# Substitutions in a nanobody against ICEBs1 excisionase

The target was ICEBs1 excisionase from Eubacteriales, or possibly one domain of it: MTGFIRAKEVCELLQCSSAMAYRIIARLNKELESKGYITISGRISKDYLCERMGIKNEQQRGTDSDDQTRHEAD

The starting binder was a nanobody of 121 residues: QVQLVESGGGLVQAGDSLRLSCAASGLTHDGYAMGWFRQAPGREREFVASIFLGSGVTYGTDSVKGRFAISRDNAKNTMYLQMNSLKPEDTAVYYCAAIDLLGPDGIKDYWGQGTQVTVSS

A model of the two together, with the target as the first chain:
């Protein structure tokens, strides 16, 4: 189980080319390294990518209401 | 240098529609995520909607789902937020943002000045 994704998953998320996906991962990791974090080449936290891009949708993680979006139980 | 100018805000009645525009200049590639954020008085700025310029894929927060739509002019340089069925809780300053995911000096955020949207009951 991993919150880390590779270029293929970035391509699926952003619907972008492999070349663009690799470049975005490298930029995000460079930013994390500048903040003192240790990174893994060719991988990026999915949560960090989404957060940095502003595409995180709070309701996509699910509300507890009648929303049909699934989220973790409890 | 990326510059963003919002327009289209104003005072409207509940149930009305409004379209916000964000004119962008200085975009150097299509590796930007552009979007709309809003901030009501006394509250944290919150995400509304975004579009990845490289593909046109869009995302939006559930509280506006079905009512707001983000889009981009094919001639480029202008992003829109179509806001339908406006409610008083949509009252906020709306900010256009661009996040340069491929910048040579690292990732950079650019923000517009904001445009006020006020929805009265």
């Amino acid at each position: 189980m991993t919150g880390f994704i590779r270029a293929k998953e970035v391509c699926e998320l952003l619907q972008c080319s492999s070349a663009m996906a690799y470049r975005i991962i490298a930029r995000l990791n460079k930013e994390l390294e500048s903040k003192g974090y240790i990174t893994i080449s060719g991988r990026i936290s999915k949560d960090y990518l989404c957060e940095r891009m502003g595409i995180k949708n709070e309701q996509q993680r699910g509300t507890d209401s009648d929303d049909q979006t699934r989220h973790e139980a409890d | 240098q990326v510059q963003l100018v919002e327009s289209g805000g104003g005072l409207v009645q509940a149930g009305d529609s409004l379209r916000l525009s964000c004119a962008a200049s200085g975009l150097t590639h299509d590796g930007y995520a552009m979007g709309w954020f809003r901030q009501a008085p006394g509250r944290e700025r919150e995400f509304v909607a975004s579009i990845f310029l490289g593909s046109g894929v869009t995302y939006g927060t559930d509280s506006v789902k079905g009512r707001f739509a983000i889009s981009r002019d094919n001639a480029k340089n202008t992003m829109y937020l179509q806001m339908n069925s406006l409610k008083p809780e949509d009252t906020a300053v709306y900010y256009c943002a661009a996040i340069d995911l491929l910048g040579p000096d690292g990732i950079k955020d650019y923000w517009g000045q904001g445009t006020q949207v006020t929805v009265s009951s």

Numbering runs sequentially along each chain and follows no antibody scheme. Every structure and outcome described here was predicted by a computer model, and none was measured.

The site was largely helical. Target residues L14, M20, I24, L28, M53 and I55 offered a hydrophobic surface, accompanied by the charged R23, R27, E31 and R52. In the nanobody's CDR2, F52 rested on that surface, while S55 and Y59 hydrogen-bonded to the target backbone. In CDR3, L101, L102 and I107 supplied further packing, and D109 formed a salt bridge with target R52.

## 1. F52L

The substitution F52L in CDR2 lowered predicted affinity. Phenylalanine had lain against target L14, M20, I24 and M53, whereas the leucine variant could not be placed reliably on the target. Leucine is hydrophobic too, but it is smaller and lacks a flat ring, so it may have covered this patch less well. The starting sequence remained the best design so far.

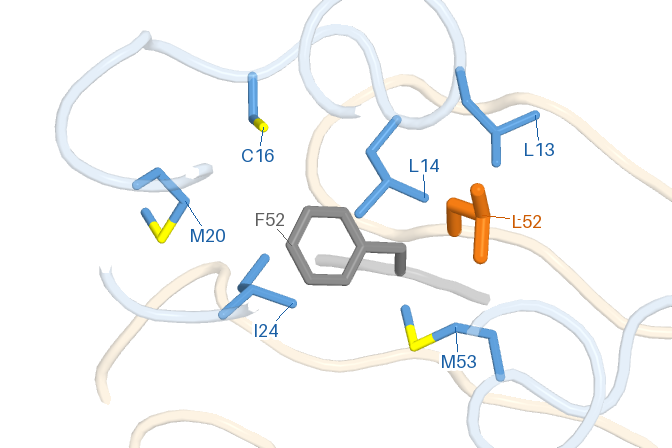
F52L is shown with the old side chain in gray, the new one in orange, and target residues including L14, M20, I24 and M53 in blue. These views use one predicted model apiece and draw its polar contacts as dashes; the text goes by what most predictions agree on, which may be fewer bonds.

## 2. I107P

In CDR3, I107P had a positive predicted effect and was carried forward. Proline kept isoleucine's contacts with target R27, L28, E31 and R52, and its backbone gained a hydrogen bond to that last residue.

The nanobody also shifted. Its Y59 reached target M53 as its F52 lost that contact, and target K30 gained a hydrogen bond to the backbone of binder P104 and a salt bridge with binder D105. Proline restricts backbone motion, so it may have favored a loop shape suited to the site.

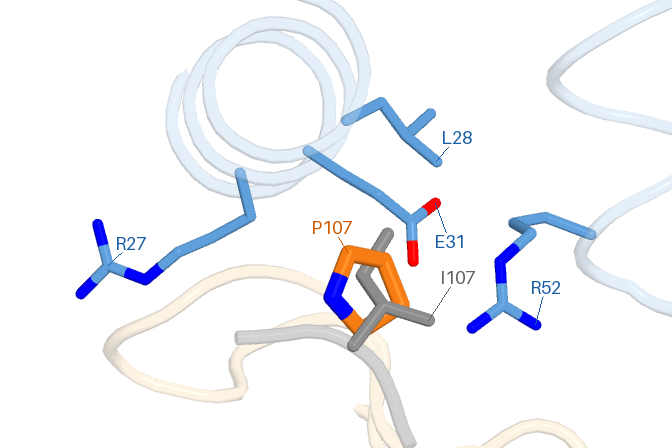
I107P is shown among target R27, L28, E31 and R52.

## 3. P104D

Predicted affinity was essentially unchanged by P104D, which was not kept. Although the binder moved, aspartate made the same backbone hydrogen bond to target K30 as proline had. A contact made through the main chain can be indifferent to the side chain, which probably explains the tolerance at this CDR3 position.

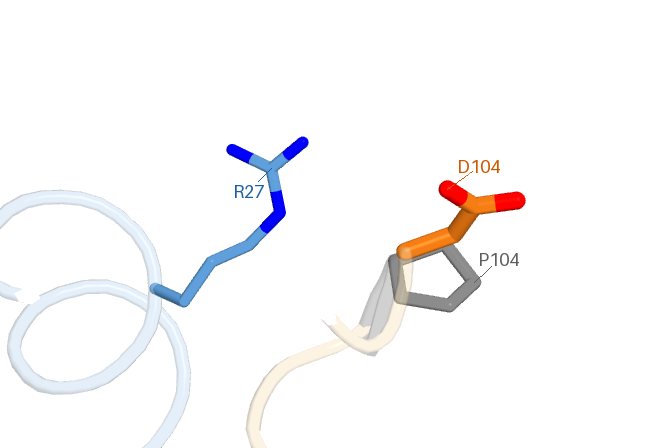
P104D appears beside target R27.

## 4. P107H

With P107H, the predicted effect was negative. Proline's packing and backbone hydrogen bond gave way to glancing contacts between histidine and target E31, K35 and R52, and the binder changed position. The larger, more polar ring apparently could not settle where proline had, so P107 stayed.

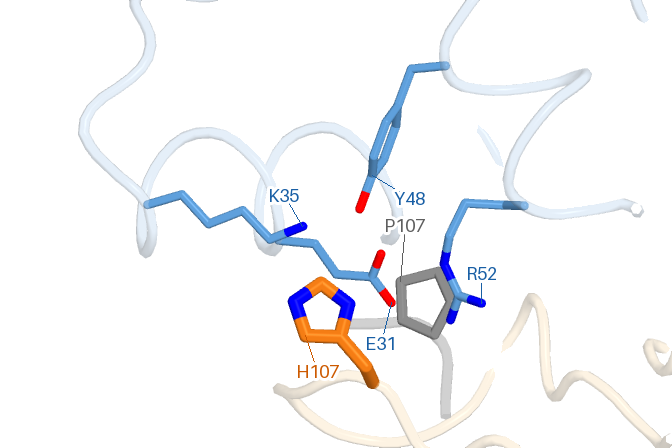
P107H is shown near target E31, K35, Y48 and R52, with the old binder laid onto the new pose.

## 5. P107V

The P107V variant had lower predicted affinity than the best design so far. Proline had sat against target R27, L28, E31 and R52, but valine yielded no dependable arrangement to compare. Because the two are similar in size, a small hydrophobic side chain alone seemed insufficient, pointing to a role for proline's ring.

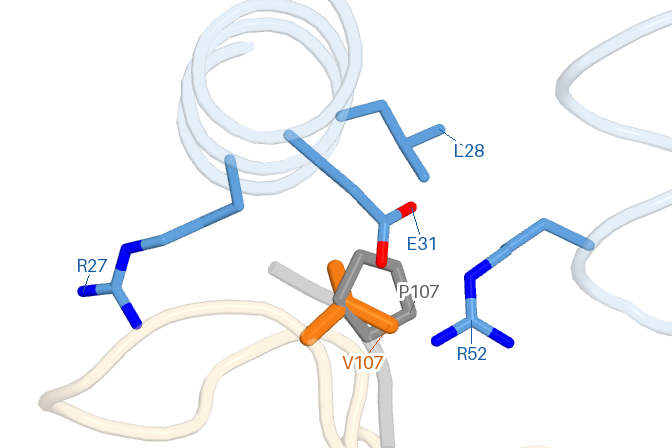
P107V is drawn with target R27, L28, E31 and R52.

## 6. L102F

L102F in CDR3 had a strongly negative predicted effect. Leucine had fitted against M20, R23 and I24 on a target helix, with its backbone hydrogen-bonded to target R27. With phenylalanine, the position of the binder became uncertain. A broad, rigid ring may have been too bulky for that helix face.

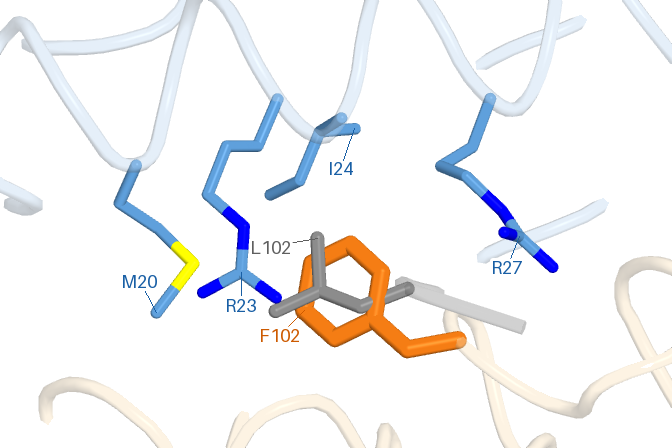
L102F is shown alongside target M20, R23, I24 and R27.

## 7. I99K

Predicted affinity rose with I99K, and this variant, carrying I99K + I107P, became the best design so far. Isoleucine, near the start of CDR3, had only grazed target R52. Lysine lay against target M53 and G54, suggesting that its long, flexible chain reached a surface that the branched residue could not.

As the complex rearranged, binder L101 gained contact with target R52, while binder P107 left target R27. The hydrogen bond and salt bridge to target K30 also disappeared, so they were apparently dispensable.

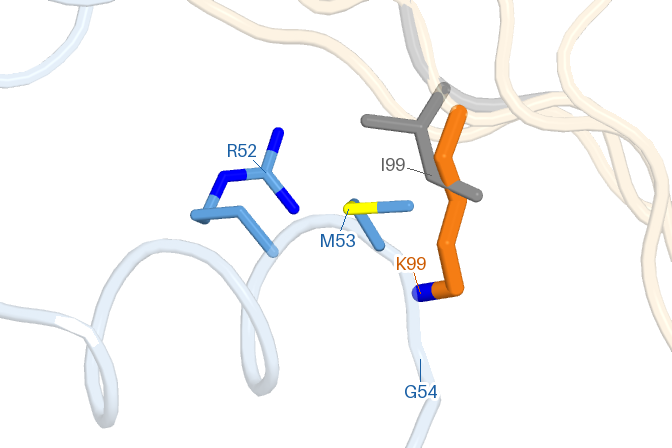
I99K appears with target R52, M53 and G54.

## 8. D109E

D109E made predicted affinity much lower. Aspartate at this CDR3 position had formed the salt bridge with target R52, but glutamate found no lasting partner, and binder K99 lost its contact with target M53. Both acids carry the same charge, so the extra methylene probably put the carboxylate in the wrong place.

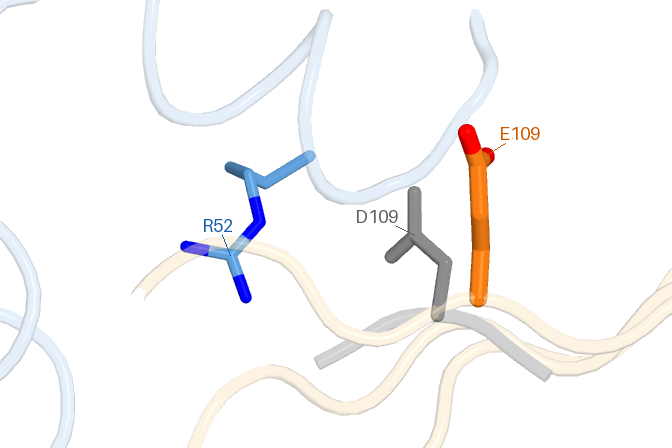
D109E is shown next to target R52.

## 9. D105G

The predicted effect of D105G was neutral, and aspartate was retained. In the best design so far, this CDR3 residue no longer paired with target K30 and merely brushed target R27. Glycine made no consistent contact, so removing the side chain seemingly took little away.

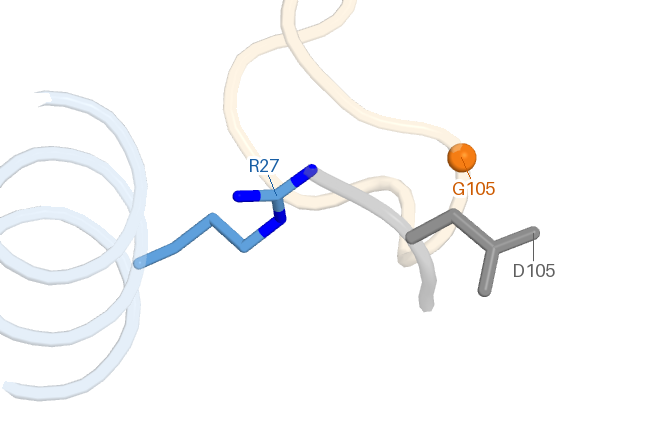
D105G is drawn near target R27.

## 10. F52W

For F52W in CDR2, predicted affinity was far lower. Phenylalanine had contacted target L14, M20 and I24, and tryptophan kept only L14 and I24. Binder L101 also lost target M53, although binder Y59 gained packing against target L13 and the backbone of binder L102 bonded to target R27. The larger ring may have disturbed the hydrophobic center of the interface more than those gains could offset.

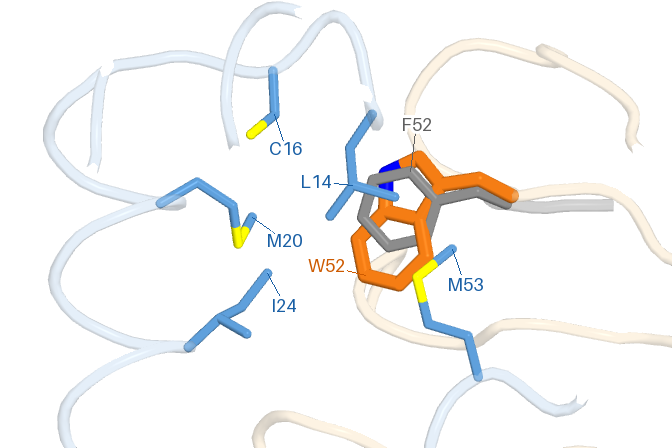
F52W is shown among target L14, C16, M20, I24 and M53.

## 11. D105R

Reversing a charge with D105R left predicted affinity about the same, and the substitution was not adopted. Arginine, like aspartate, only skimmed target R27. Together with the glycine variant, this suggested that neither size nor charge mattered much at binder position 105.

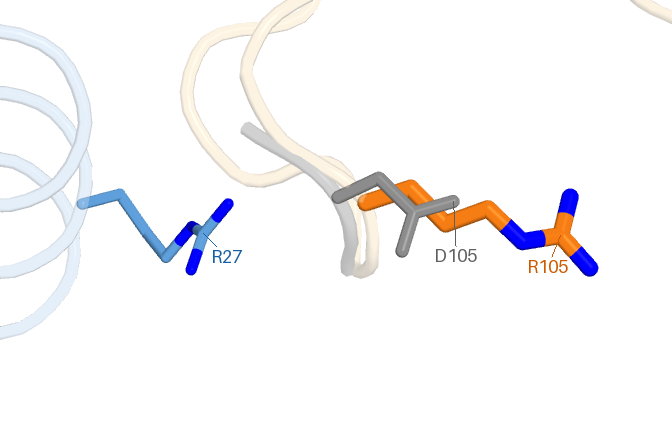
D105R appears beside target R27.

## 12. K99F

K99F had a negative predicted effect. Phenylalanine preserved lysine's contacts with target M53 and G54 and added target R52, while the binder shifted. The contacts alone did not explain the decline, a reminder that touching more residues need not mean a better fit.

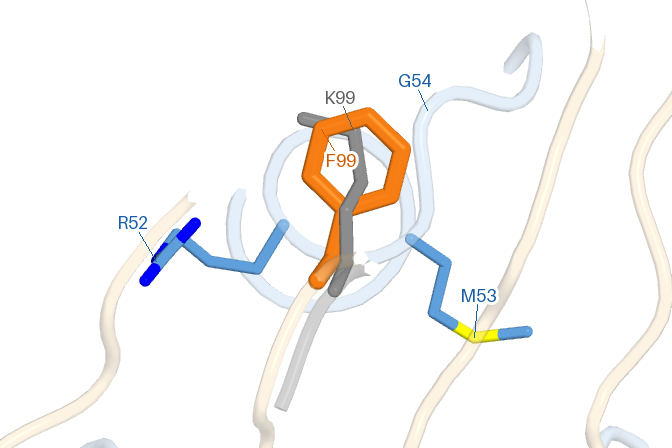
K99F is drawn with target R52, M53 and G54.

## 13. K99R

Predicted affinity fell sharply with K99R. Arginine hydrogen-bonded to the backbone of target E51 and R52 and lay against target R52 and M53, giving up lysine's contact with target G54. It also brought its positive charge close to that of target R52. This repulsion may have outweighed the new hydrogen bonds, and lysine stayed.

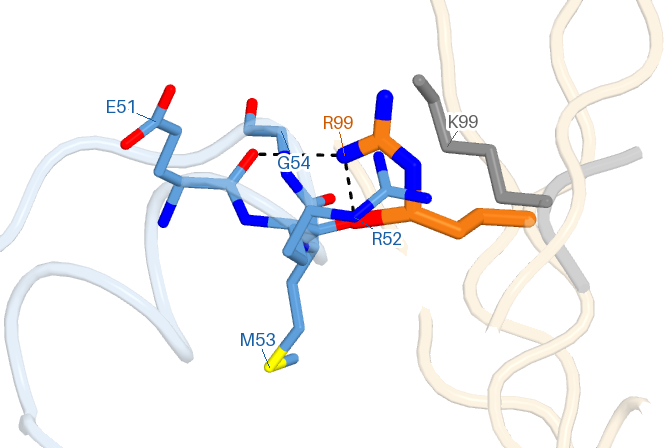
K99R is shown with target E51, R52, M53 and G54.

## 14. P107I

Restoring the original residue with P107I lowered predicted affinity. Proline's packing at this stage was against target E31, whereas isoleucine met target R27, L28 and R52, and binder L101 lost its contact with target R52. Since isoleucine had ample packing of its own, proline's advantage more plausibly came from shaping the loop. That advantage persisted with K99 present.

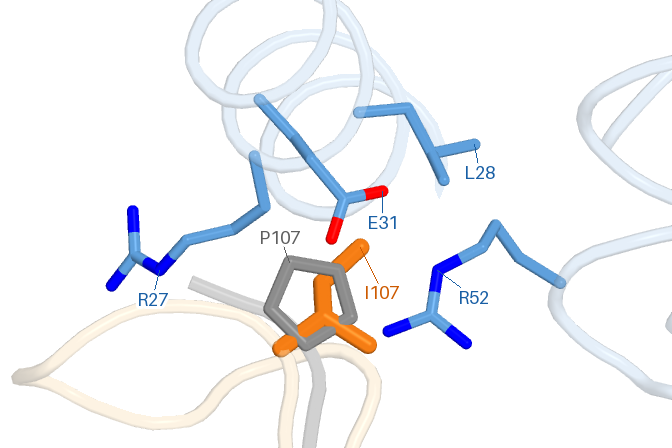
P107I appears among target R27, L28, E31 and R52.

## 15. L101Y

The predicted effect of L101Y in CDR3 was strongly negative. Leucine had nestled among target I24, R52 and M53, and the model found no convincing placement for the tyrosine variant. Tyrosine adds both bulk and a polar hydroxyl, either of which could be hard to accommodate in a close-fitting, largely nonpolar spot.

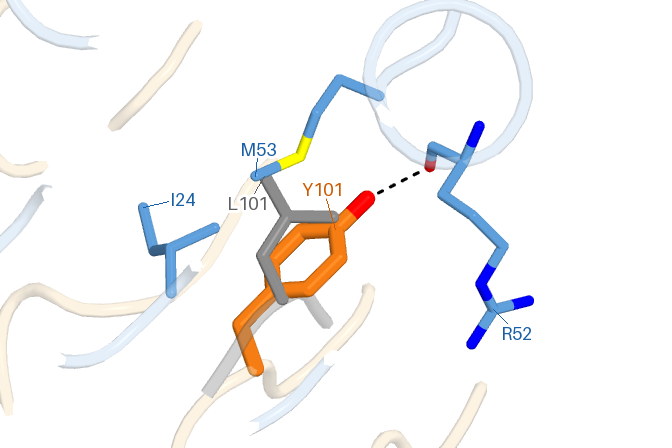
L101Y is shown near target I24, R52 and M53.

## 16. S55R

S55R in CDR2 gave much lower predicted affinity. Serine had hydrogen-bonded to the backbone of target L14 and rested against target Q15, while arginine left the complex without a trustworthy geometry. A short side chain bonding to the main chain implies a close approach, which probably left too little room for arginine.

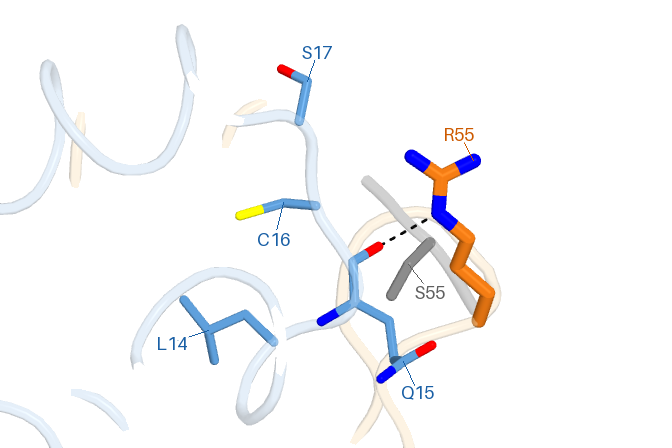
S55R is drawn beside target L14, Q15, C16 and S17.

## 17. A33V

In CDR1, A33V raised predicted affinity and joined I99K + I107P in the best design so far. Both alanine and valine contacted target M53, and elsewhere binder F52 lost its contact with target I24. No new partner accounted for the gain, although valine's additional methyl groups may have filled the space beside the methionine more snugly.

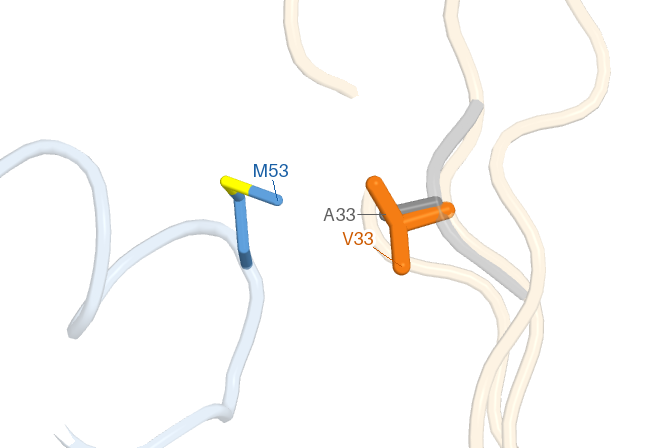
A33V is shown with target M53.

## 18. D100N

D100N in CDR3 had a large negative predicted effect. The backbone of aspartate had hydrogen-bonded to target R52, but asparagine held no persistent contact. The binder moved, and its P107 also lost contact with target R52. Because the lost bond involved the main chain, the side chain presumably acted indirectly, with its negative charge supporting the loop shape or complementing the arginine-rich site.

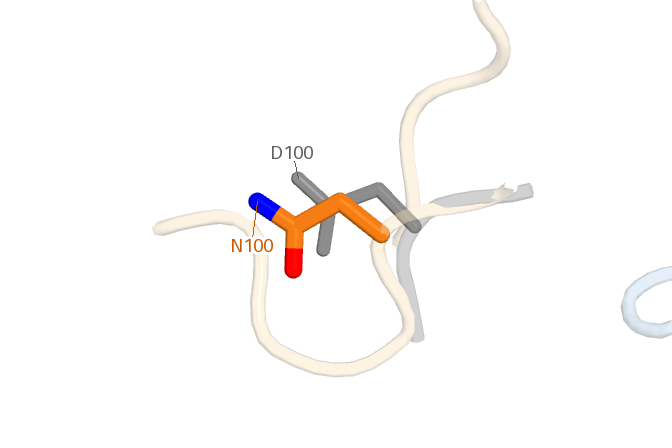
D100N is shown with no target residue close enough to be drawn.

## 19. L101I

Predicted affinity was far lower for L101I, so leucine was retained. Isoleucine kept the contacts with target I24 and M53 but lost target R52. That arginine also lost its hydrogen bond to the backbone of binder D100 and ended up near the like charge of binder K99. Binder Y59 came away from target M53.

There were gains too, as binder F52 met target M20 and the backbone of binder P107 bonded to target R52. Even so, moving the side chain's branch point appeared enough to unsettle the surrounding network.

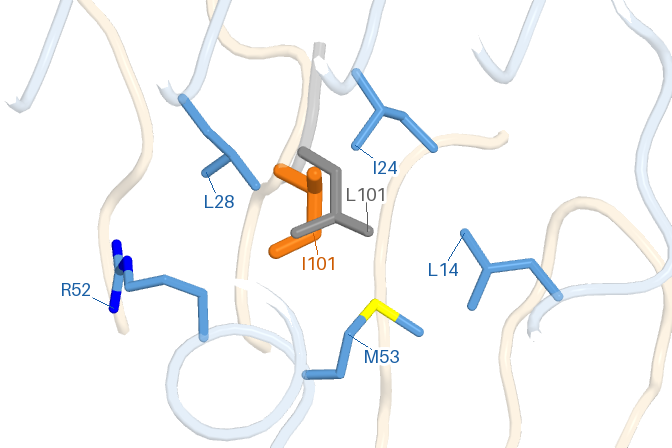
L101I appears among target L14, I24, L28, R52 and M53.

## The final design

The best design overall was variant 17, carrying A33V + I99K + I107P: QVQLVESGGGLVQAGDSLRLSCAASGLTHDGYVMGWFRQAPGREREFVASIFLGSGVTYGTDSVKGRFAISRDNAKNTMYLQMNSLKPEDTAVYYCAAKDLLGPDGPKDYWGQGTQVTVSS

Its predicted affinity was far higher than that of the starting nanobody, and its interface was modelled with moderate confidence. The framework took part alongside the CDRs, with binder F37 against target G54, binder F47 against target I55, and binder D62 in a salt bridge with target R61.

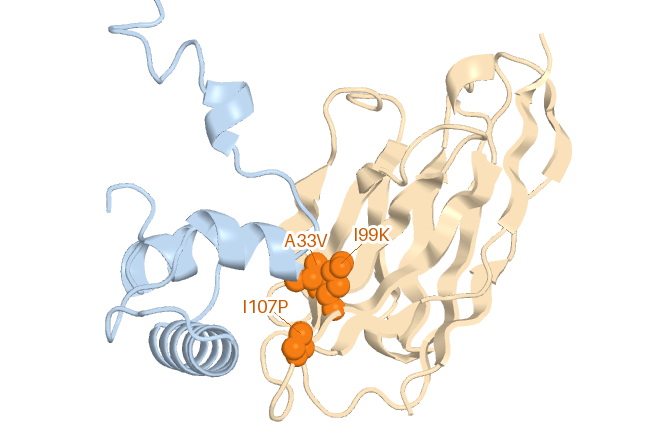
The whole final complex is shown with the target in pale blue, the binder in pale orange, and the side chains that differ from the start as orange spheres.

## What this target wants from a binder

The predictions favored closely fitted hydrophobic side chains over target L14, M20, I24 and M53. On the binder, that meant phenylalanine at 52, leucine at 101 and 102, and valine in preference to alanine at 33. Larger aromatic residues at 52, 101 or 102 were strongly disfavored, and a smaller residue at 52 or different branching at 101 also lowered predicted affinity. Beside this patch, a small, hydrogen-bonding serine suited binder position 55 far better than arginine.

Around target R52, the predictions favored a particular CDR3 arrangement: lysine at 99, aspartate at 100 and 109, and proline at 107. Binder positions 104 and 105 tolerated the substitutions tried and looked like the safest places to vary. Elsewhere, the predictions argued against placing positive charge close to target R52 and against treating similar residues as interchangeable, since K99R, D100N, L101I and D109E each carried a large predicted cost.